# Designing a minibinder for a GyrI-like protein

A phenylalanine on a target strand, touched by the binder's loops and strand alike, marks this site on a GyrI-like domain-containing protein from Bacillota. The 76-residue starting minibinder pairs its strand with the target's strands and lays its helices alongside. All structures and binding changes here are computed predictions, not measurements.

Target: MKTRIVDLPKINIVGVKKRVRMQYEGVNNEIEELANSITNIQKEEMNNLQNIEPKEIVNVSYDADDNFIKEEGYLTHMIGVITTENNISDQLDVINIDESKWIVFENEGKFPKVLQDTYAKIYSEWLPETEYKLANVPMFSFTKFN

Starting binder: MSFSYRELRGQRVRLPAFIALDDFKRLEAAEDPEEREAEQRRQIRKSIRAALNEFPSFAEDNPEAYERMRRLLEAL

Predicted starting complex, target first:
């Protein structure tokens, strides 16, 4: 799995968010319902704001309740795009992210297995050996067709 | 432009995943090293829990990766 370090300016993730139930097993329809709730106005706004490569949709899960072991509680999920613009319509939810250093993990394969394998490798292989510390900033990933 | 994970299922994709790294200068200014380490463990736990929930049916689609992530979470 290839890695690279990049510095990104201040960015915003803009889109729609929902507090959803944590669910490690089975299908969590709340995320699909969120995707289906996106209005045409919201889609147009996201398309107009999207100005950083890769220009793809991101899915971000963050702010999970601090229930250490059990599959209980809630987290926030956002479906959106990334922009450097600061003037965001009140039609969209926003995550503000300060200028930061990022590690990018590159992988390719069949979805969703490639996503799940990537996360497992990050936390079981990369994290134990790194001297880097994680920022209190949501991780995100893009999906691009090859 | 696809907003639904369901539409992506089964497709071959490139997947760059971005993880933000902390500014060591700010962390070094922290008053209590033990509290700094506890905050890092908390952030790692939150990150793992978020990853476990990012795509529905993680345990069913990739039980081996799911178990690795669960064991890590339990060890923290």
């Amino acid at each position: 799995m290839k890695t690279r370090i990049v510095d990104l300016p201040k960015i915003n993730i803009v889109g729609v968010k929902k507090r959803v139930r944590m669910q490690y097993e089975g299908v969590n329809n709340e995320i699909e319902e969120l995707a289906n709730s996106i209005t045409n106005i919201q889609k147009e706004e996201m398309n107009n704001l999207q100005n950083i490569e890769p220009k793809e949709i991101v899915n971000v899960s963050y702010d999970a309740d601090d229930n250490f072991i059990k599959e209980e509680g809630y987290l926030t999920h956002m479906i959106g795009v990334i922009t450097t613009e600061n003037n965001i319509s009140d039609q969209l939810d926003v995550i503000n992210i300060d200028e930061s250093k990022w590690i990018v993990f590159e992988n390719e394969g069949k979805f969703p297995k490639v996503l799940q394998d990537t996360y497992a490798k990050i936390y079981s292989e990369w994290l134990p050996e790194t001297e880097y510390k994680l920022a209190n900033v949501p991780m995100f990933s893009f999906t691009k067709f090859n | 432009m696809s907003f639904s994970y369901r539409e992506l299922r089964g497709q071959r994709v490139r997947l760059p995943a971005f993880i933000a790294l902390d500014d060591f200068k700010r962390l070094e200014a922290a008053e209590d090293p033990e509290e700094r380490e506890a905050e890092q463990r908390r952030q790692i736990r939150k990150s793992i829990r978020a990853a476990l929930n990012e795509f529905p049916s993680f345990a069913e689609d990739n039980p081996e990766a799911y178990e690795r992530m669960r064991r890590l979470l339990e060890a923290l």

Each mutant is made from, and compared with, the best design so far, called the incumbent. Replacements are always in the binder.

## Mutant 1

Problem: What do I19F in the strand and F58L in a loop do?

Solution: They are expected to hurt. F19 keeps the contacts with target F105, I122 and M139 and adds Y123 and L134, possibly crowding this hydrophobic pocket. L58 still touches target Q116.

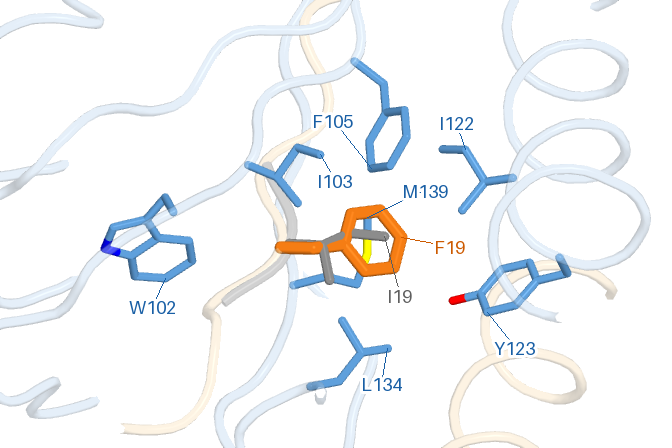
I19F near target F105, I122 and M139, with old side chains gray, new ones orange and target residues blue. Throughout, dashed lines are the polar contacts of just the one model drawn; only those that persist from model to model count as bonds in the text.

## Mutant 2

Problem: How do R45V and R49Y in the first helix fare?

Solution: Predicted binding holds steady. V45 still meets target F68. Y49 trades hydrogen bonds to target Y24 and N67 for one to F68's backbone and wider packing, perhaps an even exchange.

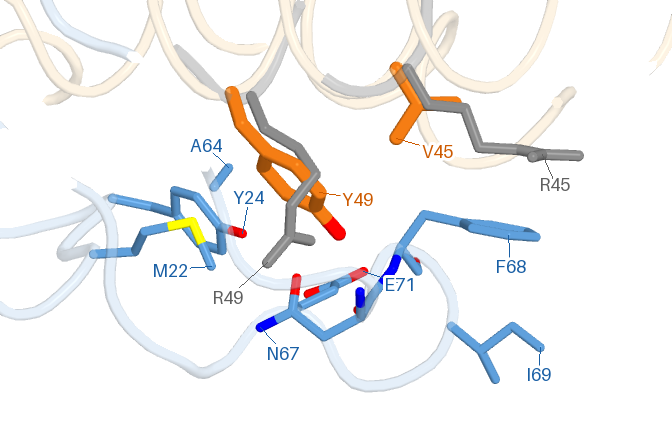
R49Y and R45V near target Y24 and F68.

## Mutant 3

Problem: What follows from L15V and A17V in the strand?

Solution: The pair is expected to help and becomes the incumbent. V15 leaves target T118 and S141 but keeps L115, while V17 gains Y119 and I122. Valine favors strands and may fill space that alanine leaves empty, though neither replacement is tested alone.

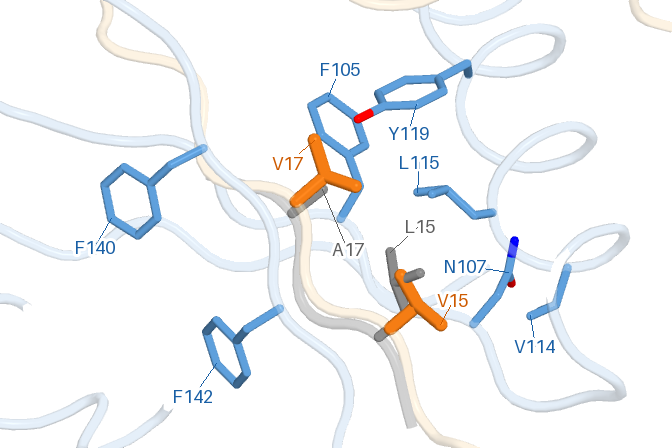
L15V and A17V near target L115 and Y119.

## Mutant 4

Problem: What about L8R, P16I, R49L and E54Q?

Solution: Little change is expected. R8 loses target T143 and F145, and L49 gives up its hydrogen bonds. Perhaps compensating, I16 reaches target P54, while Q54 preserves the hydrogen bonds to target Y119 and S141.

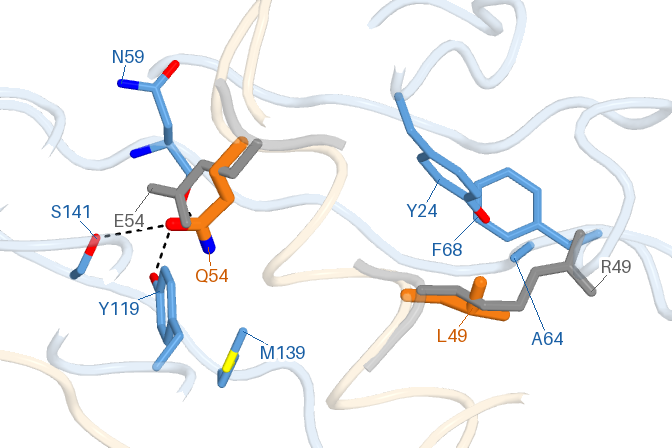
E54Q and R49L near target F68, Y119 and S141.

## Mutant 5

Problem: How do the helix replacements A50T and L73V compare?

Solution: They should hurt, by prediction. T50 still touches target S61, and V73 picks up target F68. These contacts offer little explanation, although both β-branched residues suit helices poorly.

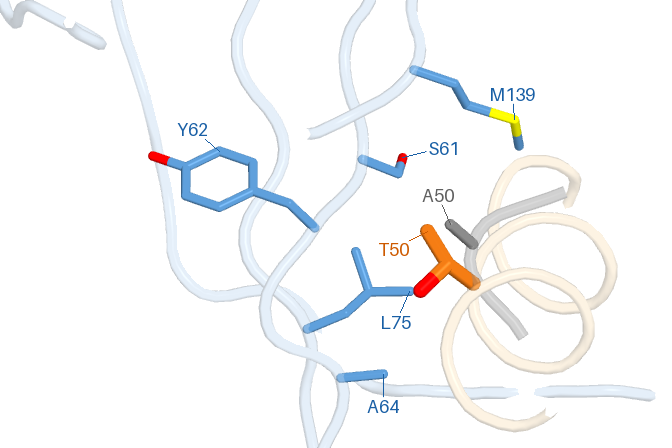
A50T near target S61.

## Mutant 6

Problem: Do D22E in a loop and E39F in the first helix matter?

Solution: No real difference is expected. E22 keeps the backbone hydrogen bond to target K133, which needs no particular side chain. F39 adds packing against target N136 without evident benefit.

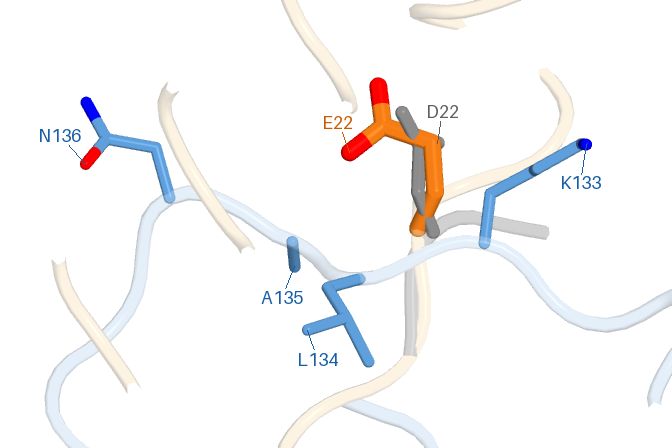
D22E near target K133 and A135.

## Mutant 7

Problem: What results from S2H, S47L, A51I and Y66R?

Solution: This set is expected to hurt. H2 gains target F145, and L47 and I51 reach target M139. However, L47 no longer hydrogen-bonds to target Y123, and R66 loses target E25. The added packing may not repay those polar losses.

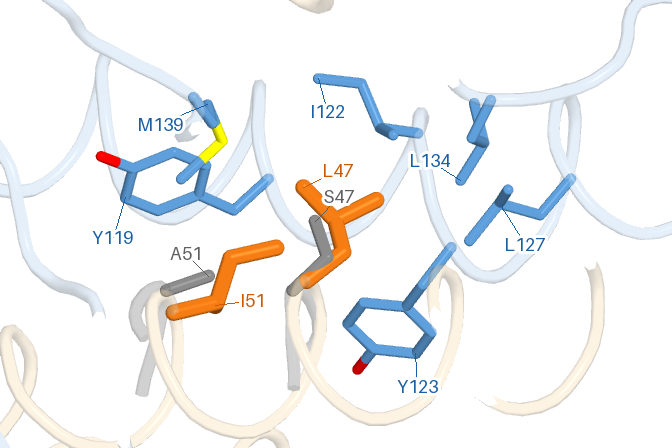
S47L and A51I near target Y119, Y123 and M139.

## Mutant 8

Problem: How do I19N, Q40K, A51F and Y66A fare?

Solution: They are expected to hurt badly. N19 brings a polar amide into a hydrophobic pocket and loses target F105 and I122, while A66 abandons target Y24 and E25. Both are plausible causes. K40 shifts to target P128, and F51 adds target Y123.

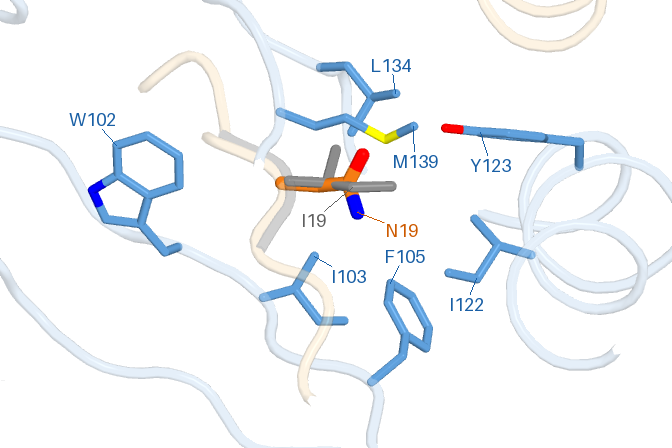
I19N near target F105, I122 and M139.

## Mutant 9

Problem: What happens with Q43S and E54T in the first helix?

Solution: The expected effect is neutral. S43 only grazes target N136, and T54 loses the hydrogen bonds to target Y119 and S141. These contacts may therefore be dispensable.

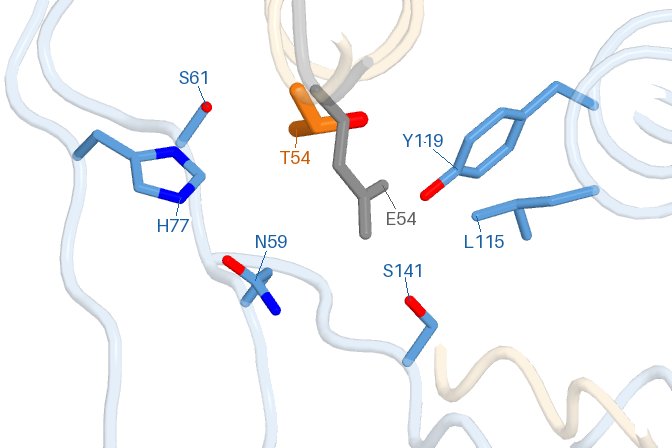
E54T near target Y119 and S141.

## Mutant 10

Problem: And Q43H with A51F, in the same helix?

Solution: Expect these to hurt. H43 gains hydrogen bonds to target A135, N136 and V137, and F51 spreads onto target Q116 and Y123. Binder I44 loses target L134, so the added bulk may displace the helix.

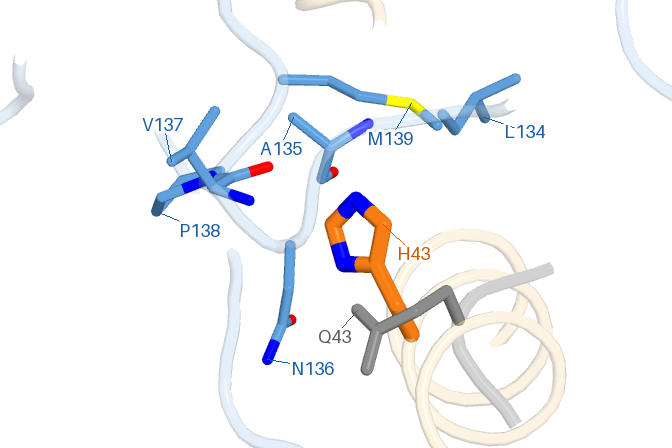
Q43H near target A135, N136 and V137.

## Mutant 11

Problem: What do V17F, F24I, A51S and M69E do?

Solution: The set is expected to hurt severely. F17 extends to target M139 and S141, possibly overfilling its space. E69 loses target Y123 and places a charge where methionine packed. S51 keeps target Y119, and I24 remains marginal.

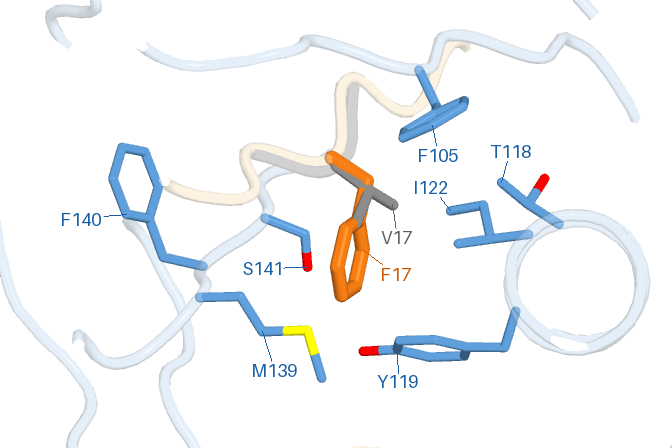
V17F near target Y119, I122 and M139.

## Mutant 12

Problem: How do Q40D and R68H, one in each helix, compare?

Solution: They are expected neither to help nor to hurt. D40 forms a salt bridge with target K133, while H68 loses one with target E125 and a hydrogen bond to S124. The changes may cancel.

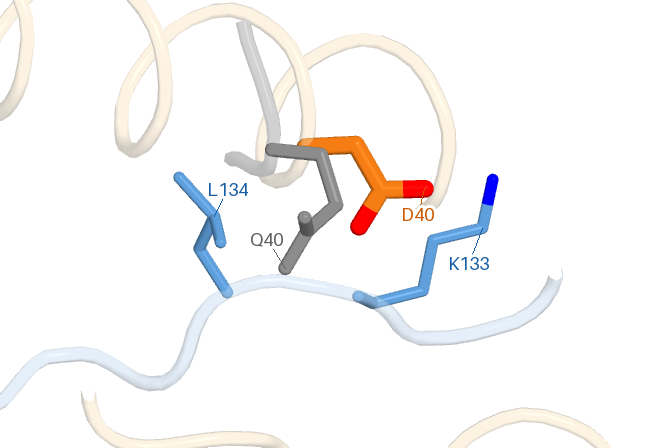
Q40D near target K133 and L134.

## Mutant 13

Problem: What comes of Q11K, V15A, D22L and F55V?

Solution: Predicted binding barely moves. K11, A15 and L22 retain their backbone hydrogen bonds to target F111, N107 and K133, which may explain the tolerance. V55 shifts from target F111 and P112 to L115, Q116 and Y119.

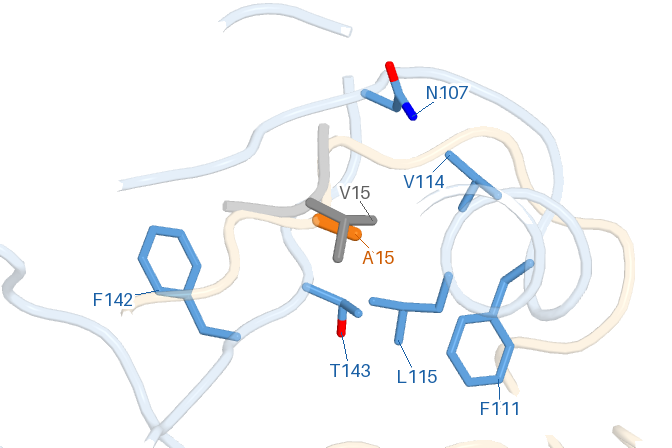
V15A near target N107 and L115.

## Mutant 14

Problem: What about R9V, R45F, N62R and M69Y?

Solution: These are expected to hurt greatly. Y69 loses its hold on target Y119, A120 and Y123, a likely cost. R62 forms a salt bridge with target D117 but approaches the like-charged K113. F45 moves from target F68 to L127, and V9 keeps target P112.

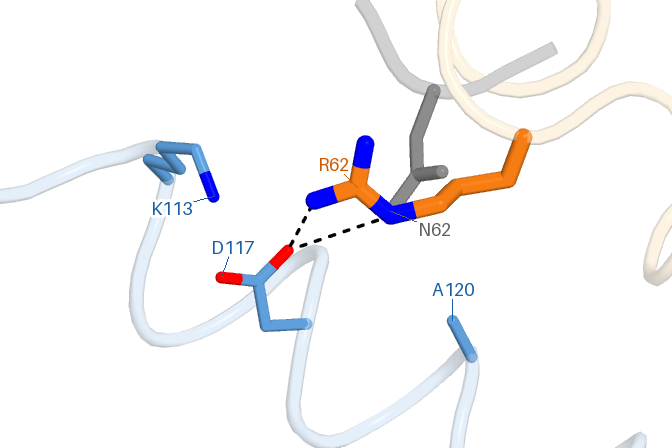
N62R near target K113 and D117, with the old binder overlaid on the new pose.

## Mutant 15

Problem: How do Q11L, L21M, F24P and F58Y fare?

Solution: No clear shift is expected. L11 and M21 preserve backbone pairing, and M21 trades packing on target K101 and W102 for W126 and L134, staying hydrophobic. P24 has little contact to lose. Y58 adds a hydrogen bond to target Q116's backbone.

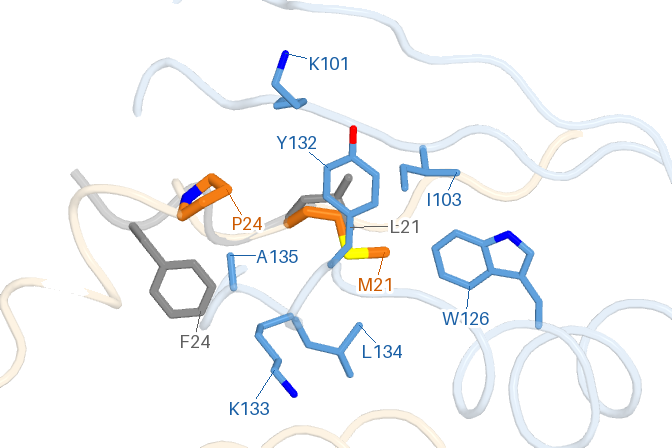
L21M and F24P near target I103, W126 and Y132.

## Mutant 16

Problem: What follows from P16Y in the strand and S47Q in the first helix?

Solution: Together they are expected to help, giving a new incumbent. Y16 adds target K144 to E106 and F142. Q47 keeps a hydrogen bond to target Y123 and reaches M139. Either may contribute, and merely removing proline seems insufficient, since the mutant containing P16I is neutral.

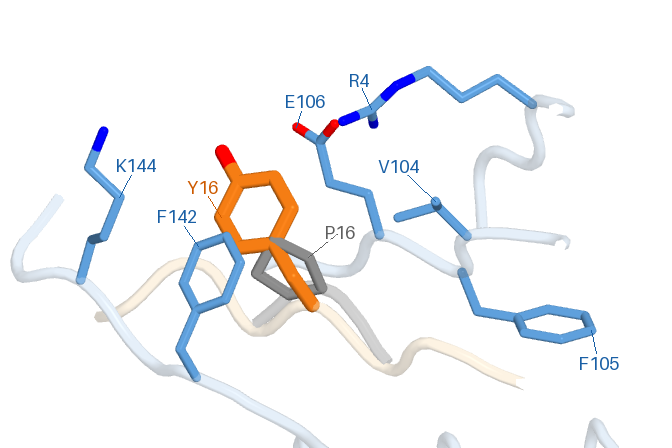
P16Y near target E106, F142 and K144.

## Mutant 17

Problem: Do A50F in the first helix and S57G in a loop matter?

Solution: The prediction stays about level. F50 adds target Y62, A64 and L75 to S61, so bulk appears tolerated here but unrewarded. G57 keeps the backbone hydrogen bond to target G26.

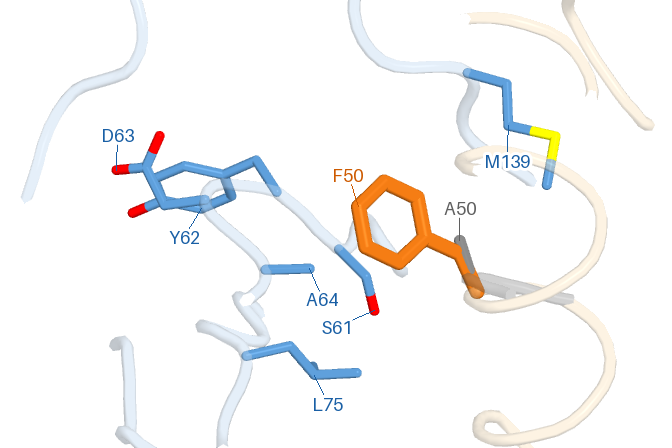
A50F near target S61, Y62 and L75.

## Mutant 18

Problem: What results from R9Y, D22L, F24Y and R45Q?

Solution: The combination is expected to help and becomes the incumbent. Y9 adds target F111 to P112, a plausible aromatic gain. L22 keeps its contacts, binder Y24 merely brushes target E131, and Q45 lets go of target F68. No single replacement can be credited.

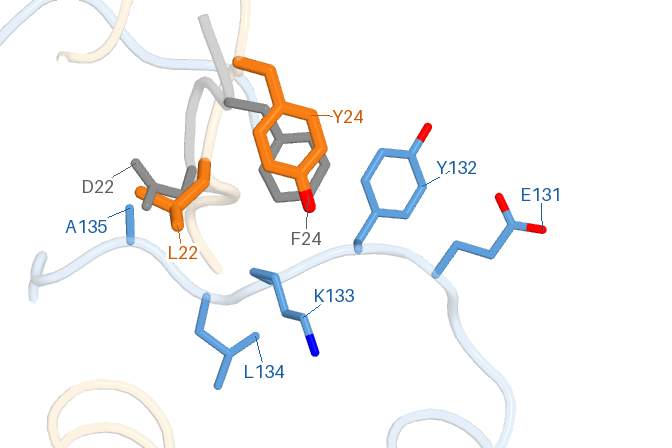
D22L and F24Y near target E131, K133 and A135.

## What this target wants

The best design is mutant 18, carrying R9Y, L15V, P16Y, A17V, D22L, F24Y, R45Q and S47Q. Its modelled interface is confident, and it is predicted to bind far better than the start.

Final binder: MSFSYRELYGQRVRVYVFIALLDYKRLEAAEDPEEREAEQRRQIQKQIRAALNEFPSFAEDNPEAYERMRRLLEAL

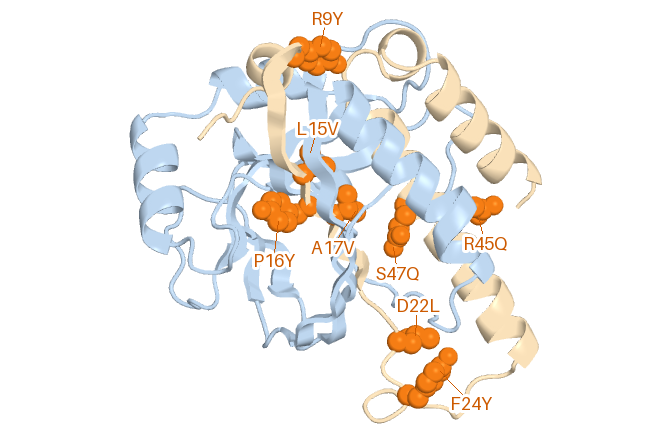
The final complex, with the target pale blue, the binder pale orange and changed side chains as orange spheres.

The predictions favor continuous backbone pairing along binder positions 10–22, with valines at 15 and 17 and isoleucine at 19 facing target L115, Y119, I122 and F105. They favor aromatics at binder 9 and 16, against target F111 and F142. Binder F3 and F18 also pack broadly but are never varied.

In the helices, the predictions favor a hydrogen-bonding side chain at 47 for target Y123, alanine at 51 against target Y119, tyrosine at 66 beside target Y24 and E25, and methionine at 69 against target Y119, A120 and Y123. Binder positions 11, 22, 49 and 54 appear tolerant.

The predictions disfavor aromatics at 17 or 19, a polar residue at 19, and every replacement tried at 51, 66 and 69. These all come in combinations, so individual blame remains an inference. Extra contacts alone do not reliably improve predicted binding.